# Edits to a minibinder against FAD assembly factor SdhE

The target was FAD assembly factor SdhE from Rhodospirillales.

Target sequence: MSMAADAELEKRRKQLRFRSWHRGTQEADLIIGTFADQNVGSMDATELDLFERVLEIPDPVLYDWIIGNSAPTENMHNKVLDALLSFKYTPNKR

Starting binder sequence: SEKARLLRELGRLFREVGERLSPETFDRVKRKIMERYTLAEAVERVREAVERGEVEKLKAILR

All structures and binding outcomes here were predicted by computation, and none was measured in an experiment.

## Mutant 1

The edits p.Lys30Leu and p.Arg31Asn made a far poorer predicted binder than the parent, the starting design. Both original helix 2 residues lay against target Trp21, while Lys30 also touched target Leu30 and hydrogen-bonded to target Gln26, and Arg31 formed a salt bridge with target Asp37. The mutant could not be placed reliably, perhaps because this patch suits long, basic side chains.

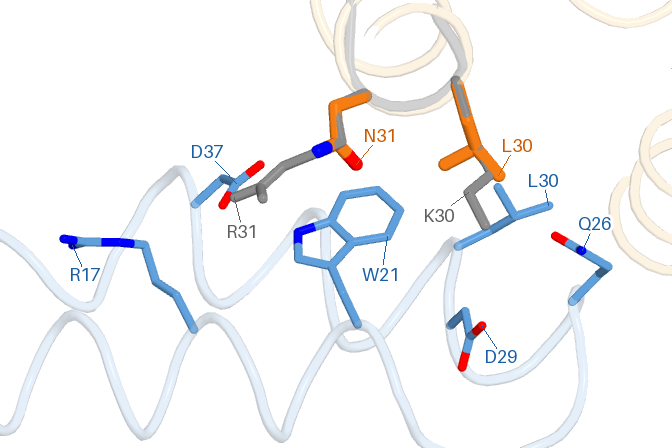
Edits p.Lys30Leu and p.Arg31Asn on the parent's pose near target Trp21, Gln26 and Asp37, with old side chains gray, new ones orange and target residues blue. In every panel, a dashed line is a polar contact in that particular model; the discussion ignores those that don't recur across predictions.

## Mutant 2

With p.Phe26Ile and p.Arg31Leu, the design came out far behind in the prediction. Binder Phe26 had rested on target Gln26, and Arg31 had reached target Trp21 and Asp37. The shorter aliphatic replacements may have lacked that reach, though no dependable pose emerged to show it.

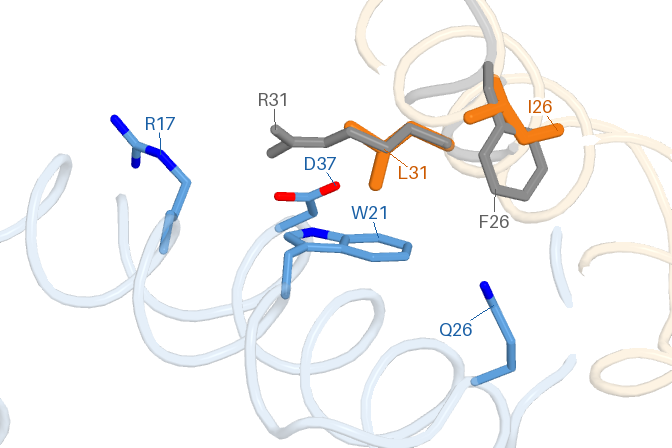
Edits p.Arg31Leu and p.Phe26Ile on the parent's pose, beside target Trp21, Gln26 and Asp37.

## Mutant 3

Combining p.Arg31Trp and p.Glu35Ile brought a large predicted loss. Binder Glu35 had only grazed target Tyr89, Pro91 and Asn92, so the more obvious change was a rigid, neutral ring replacing the flexible arginine beside target Trp21. The binding geometry became uncertain, and either edit could have been responsible.

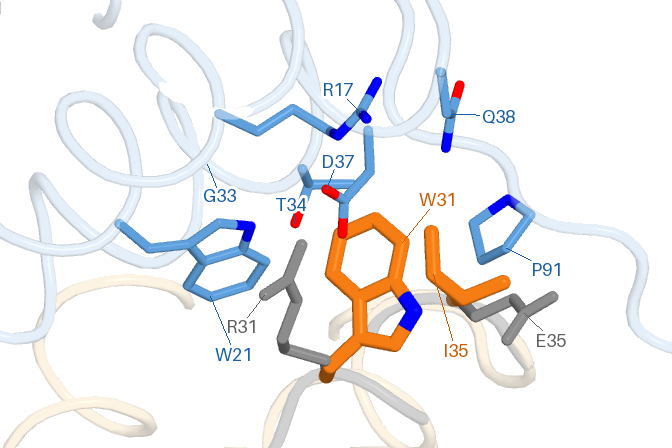
Edits p.Arg31Trp and p.Glu35Ile on the parent's pose, near target Trp21, Asp37 and Pro91.

## Mutant 4

After p.Glu35Met and p.Glu41Ala, the modelled interaction was essentially unchanged, and the parent was kept. Binder Met35 reached target Gln38, while binder Met34 exchanged its contact with target Trp21 for one with Thr34, possibly an even trade. Position 41, in helix 3, had no consistent target contact in either form.

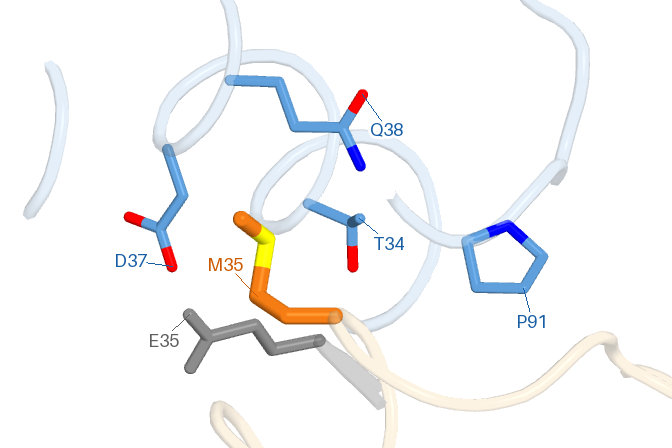
Edit p.Glu35Met among target Thr34, Asp37, Gln38 and Pro91.

## Mutant 5

The helix 1 edits p.Lys3Glu and p.Leu10Arg were far inferior by the score. In the parent, Lys3 hydrogen-bonded to the backbone of target Ile66, and Leu10 sat against target Leu30. Glutamate cannot donate such a bond, and arginine puts charge into a hydrophobic contact. Either might explain why no convincing complex was found.

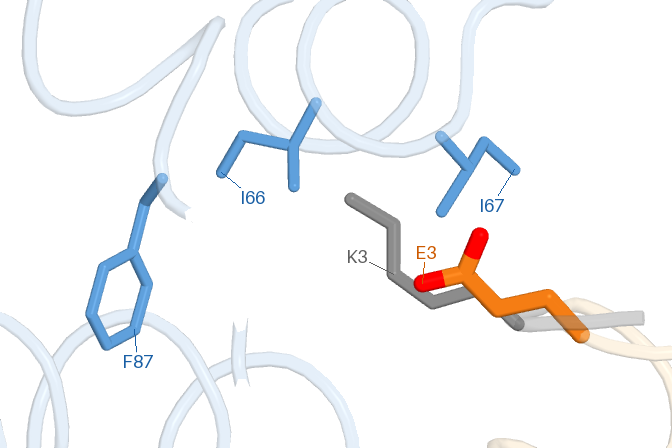
Edit p.Lys3Glu on the parent's pose, near target Ile66, Ile67 and Phe87.

## Mutant 6

The modelled interaction got much weaker with p.Arg8Tyr and p.Ile33Gly. Binder Arg8 had merely brushed target Glu27, as Ile33 had target Tyr89, so the old contacts explained little, and the new pose was unreliable. Glycine, a poor helix former, may have destabilized helix 2.

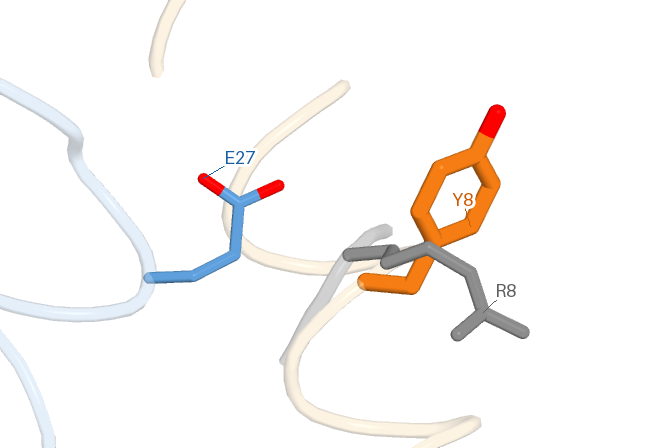
Edit p.Arg8Tyr beside target Glu27.

## Mutant 7

Pairing p.Leu10Met with p.Glu35Leu gave a poorer predicted binder. Met10 still met target Leu30, Leu35 reached target Gln38, and binder Leu7 gained a contact with target Tyr89. However, binder Met34 lost both its packing against target Trp21 and its backbone hydrogen bond to target Tyr89, which may have outweighed those additions.

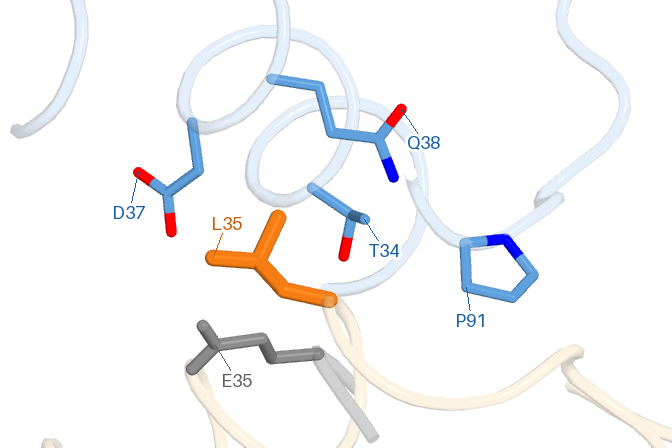
Edit p.Glu35Leu with target Thr34, Asp37, Gln38 and Pro91.

## Mutant 8

With p.Lys3Gln and p.Glu35Ala, the design came out ahead in the prediction and became the parent. Gln3 hydrogen-bonded to the target backbone at Tyr89 instead of Ile66, and Ala35 made a backbone-to-backbone hydrogen bond with target Asn92.

Elsewhere, binder Asp27 gained a hydrogen bond to target His22 and binder Lys30 a salt bridge with target Asp29, while binder Leu7 left target Tyr63. Small, helix-friendly alanine may have let the backbones approach, but neither edit was tested alone.

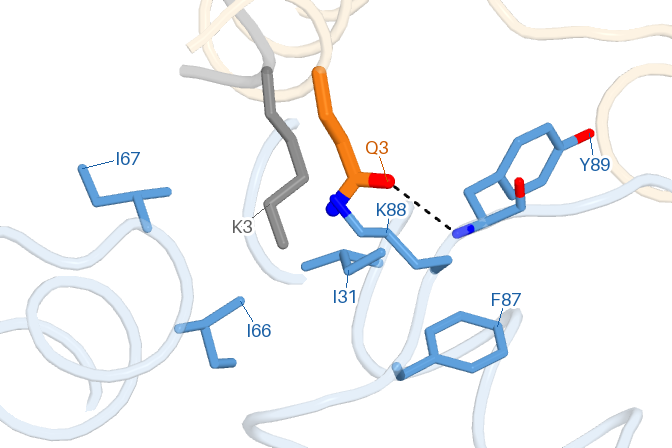
Edit p.Lys3Gln near target Ile66, Phe87 and Tyr89.

## Mutant 9

A large predicted loss followed p.Arg31Leu and p.Tyr37Met. Met37 preserved the backbone hydrogen bond to target Tyr89. Leu31 stayed against target Trp21 and removed a positive charge near target Arg17, but gave up the salt bridge with target Asp37. Binder Asp27 also let go of target His22. Simply touching the tryptophan may not have been enough at position 31.

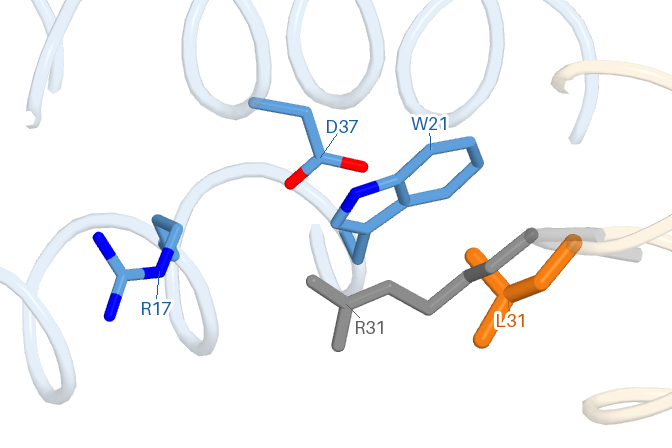
Edit p.Arg31Leu alongside target Arg17, Trp21 and Asp37.

## Mutant 10

The mutant carrying p.Gln3Glu and p.Met34Val was far inferior by the score. Glu3 still bonded to the backbone of target Tyr89. Val34 retained target Trp21 and Tyr89 but touched target Thr34 in place of Leu30. Hydrogen bonds from binder Tyr37 to target Tyr89 and from binder Asp27 to target His22 disappeared. Short, branched valine plausibly filled this hydrophobic site less well than methionine.

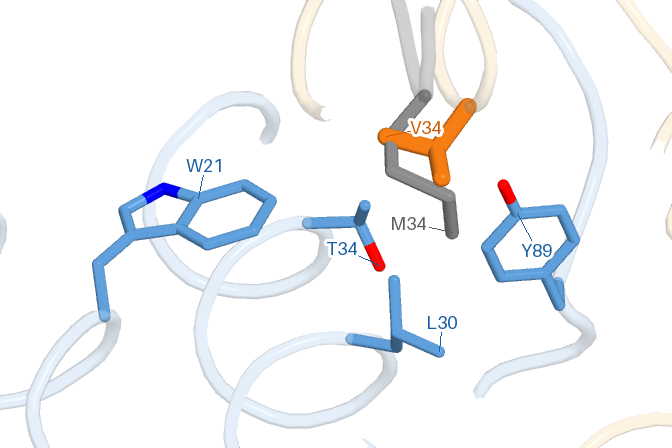
Edit p.Met34Val among target Trp21, Leu30, Thr34 and Tyr89.

## Mutant 11

Introducing p.Arg8Lys and p.Leu39Asp made the modelled interaction much weaker. Position 8 stayed marginal, skimming target Tyr63 instead of Glu27. Binder Leu39 had leaned on target Tyr89, whereas Asp39 found no steady partner, probably because a carboxylate suits an aromatic surface poorly. Binder Met34 also lost its backbone bond to that tyrosine, and binder Arg31 its bridge to target Asp37.

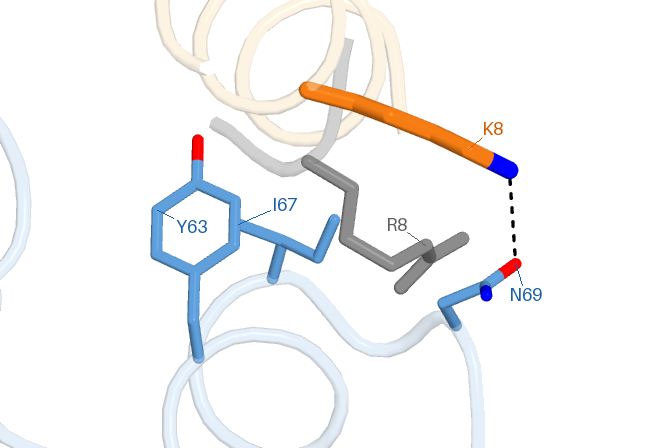
Edit p.Arg8Lys near target Tyr63, Ile67 and Asn69, with the parent laid onto the new pose.

## Mutant 12

Together, p.Lys30Asn and p.Met34Trp produced a far poorer predicted binder. Both original residues had covered target Trp21 and Leu30, with Lys30 also bonding to target Gln26 and Asp29, and Met34 holding target Tyr89. No trustworthy pose remained. Asparagine may have been too short, or tryptophan too bulky.

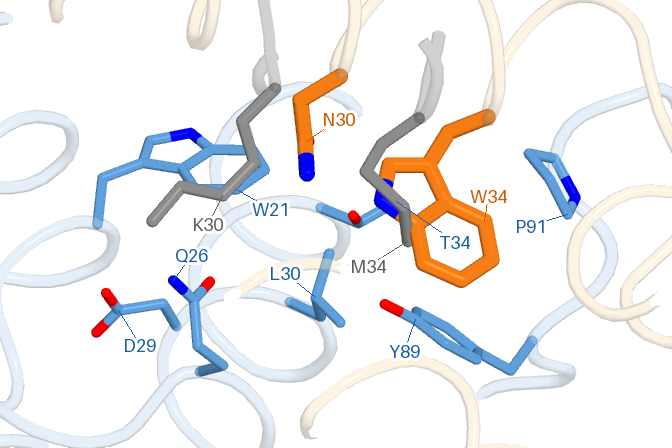
Edits p.Met34Trp and p.Lys30Asn near target Trp21, Asp29, Leu30 and Tyr89.

## Mutant 13

The edits p.Gln3Asn and p.Ala35Ile left the design far behind in the prediction. Asn3 touched target Tyr89 without hydrogen-bonding to it, and Ile35 lost the backbone bond with target Asn92. Binder Arg15, Phe26 and Asp27 also parted from target Glu27, Gln26 and His22, respectively. The shorter amide or the branched isoleucine may have shifted the whole binder.

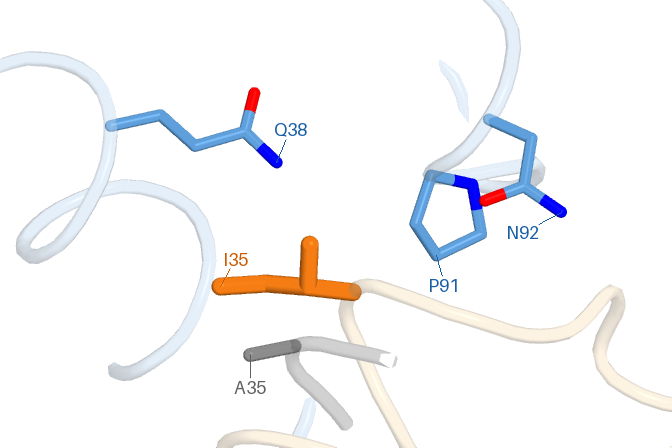
Edit p.Ala35Ile beside target Gln38, Pro91 and Asn92.

## Mutant 14

For p.Lys30Asp with p.Ile33Val, the predicted loss was large. Binder Ile33 had hardly met the target, whereas Lys30 had paired with target Asp29. An aspartate there would probably repel that partner and offer less surface to target Trp21 and Leu30, although the mutant's placement was too uncertain to confirm this.

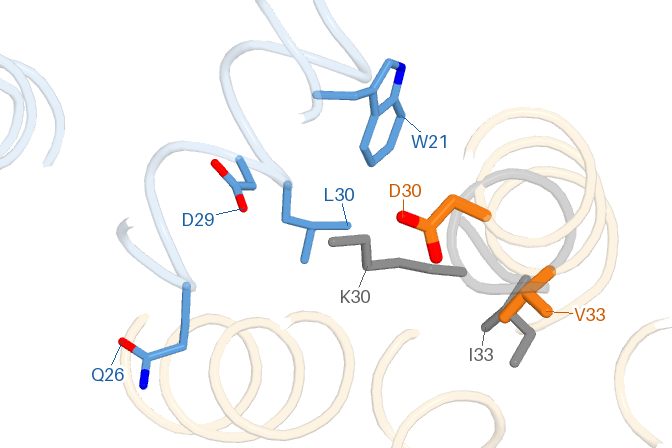
Edits p.Lys30Asp and p.Ile33Val with target Trp21, Gln26, Asp29 and Leu30.

## Mutant 15

The modelled interaction became far weaker after p.Leu10Asn and p.Phe14Ile. Binder Leu10 and Phe14 had both covered target Leu30, with Phe14 also reaching target Gln26. A polar amide and a smaller side chain likely thinned this hydrophobic cover, and the prediction settled on no clear arrangement.

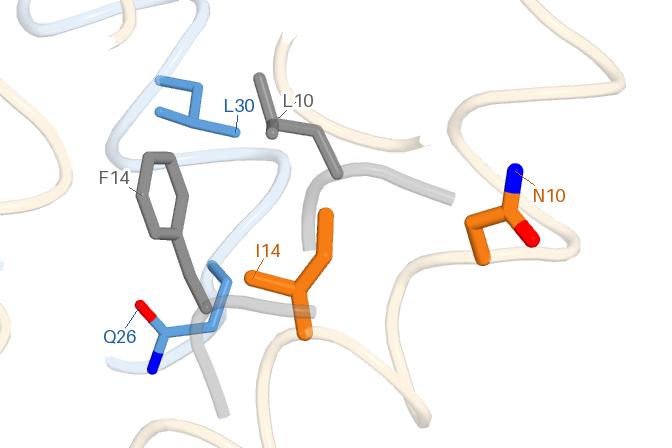
Edits p.Phe14Ile and p.Leu10Asn next to target Gln26 and Leu30.

## Mutant 16

The mutant carrying p.Arg12Glu and p.Tyr37Leu was superior by the score and became the parent. Position 12 had no stable target contact before or after, and Leu37 kept the loop's backbone hydrogen bond to target Tyr89. Binder Arg31 no longer sat near the like charge of target Arg17, but its bridge to target Asp37 vanished, as did the bond from binder Asp27 to target His22. The contacts did not clearly explain the gain, though they suggested that neither lost bond was essential.

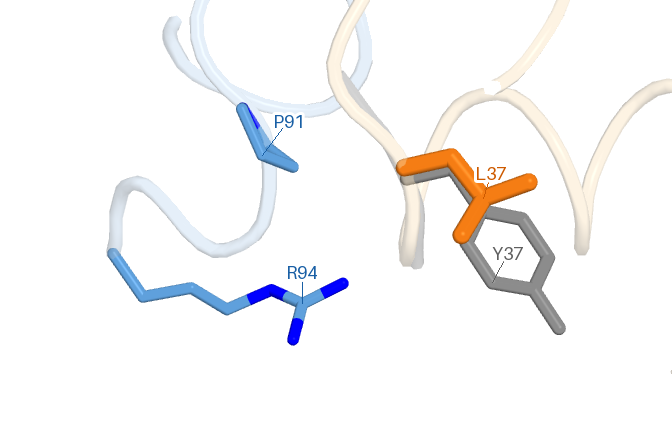
Edit p.Tyr37Leu near target Pro91 and Arg94.

## Mutant 17

Adding p.Ala4Ile and p.Ala35Gln gave a much poorer predicted binder. Ile4 still rested on target Ile67, Gln35 kept the backbone bond with target Asn92, and binder Met34 additionally reached target Thr34. These contacts did not account for the loss, but larger side chains may have crowded either alanine site.

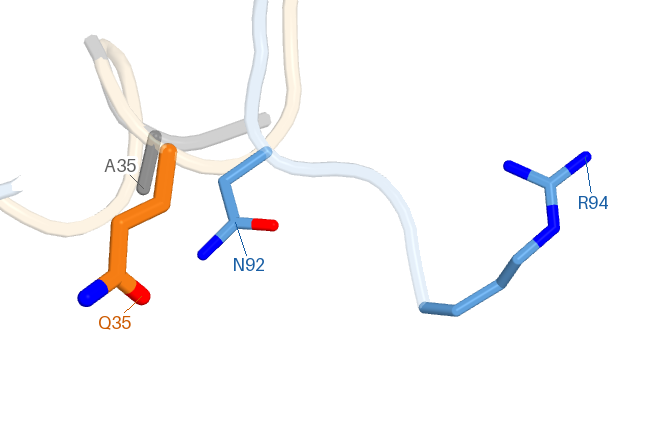
Edit p.Ala35Gln beside target Asn92 and Arg94.

## Mutant 18

With p.Ser1Asp and p.Ala35His, the design came out behind in the prediction. Position 1 remained peripheral, grazing target Lys88 instead of Ile67. His35 kept the backbone bond with target Asn92 and added a hydrogen bond to target Asp37, so the contacts offered no evident cause.

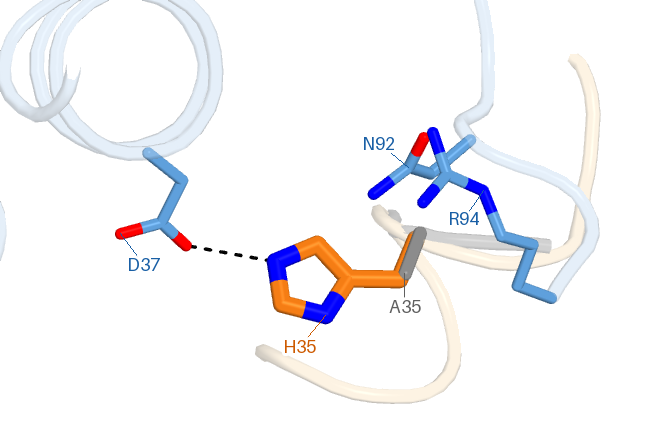
Edit p.Ala35His among target Asp37, Asn92 and Arg94.

## The final design and what the predictions favored

The best design was mutant 16, which carried p.Lys3Gln, p.Arg12Glu, p.Glu35Ala and p.Tyr37Leu. It was a far better predicted binder than the start, with a confidently modelled interface.

Final sequence: SEQARLLRELGELFREVGERLSPETFDRVKRKIMARLTLAEAVERVREAVERGEVEKLKAILR

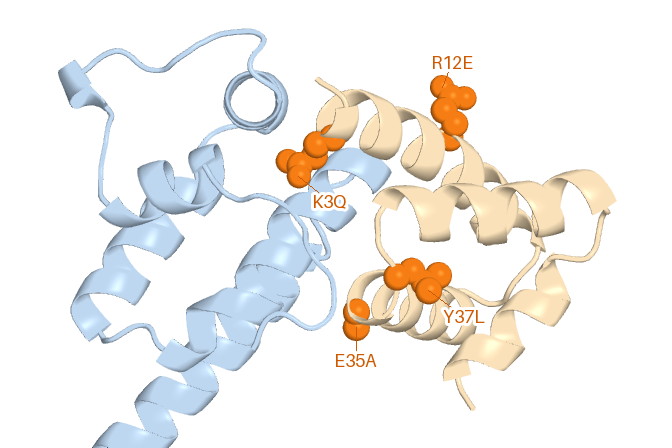
The whole final complex, with the target pale blue, the binder pale orange and side chains that differ from the start as orange spheres.

The predictions favored hydrophobic cover for target Trp21, Leu30 and Tyr89, supplied by binder Leu10, Phe14, Leu39 and the flexible Met34. They also favored long, basic side chains at binder positions 30 and 31, both lying against target Trp21, with Lys30 bonding to target Gln26 and Asp29. Around these, binder Ala4, Leu7 and Phe26 met target Ile67, Ile31 and Gln26, respectively, and binder Arg15 paired with target Glu27.

Along the target's loop from Phe87 to Asn92, the preferred binder had a hydrogen-bonding glutamine at position 3, a small alanine at 35 and leucine at 37, the latter two bonding through their backbones.

Because edits came in pairs, these preferences remained inferences. The predictions argued against polar or charged residues at binder positions 10 and 39, replacing Lys30, Arg31 or Met34, glycine within helix 2, and enlarging Ala35, even when that added a contact.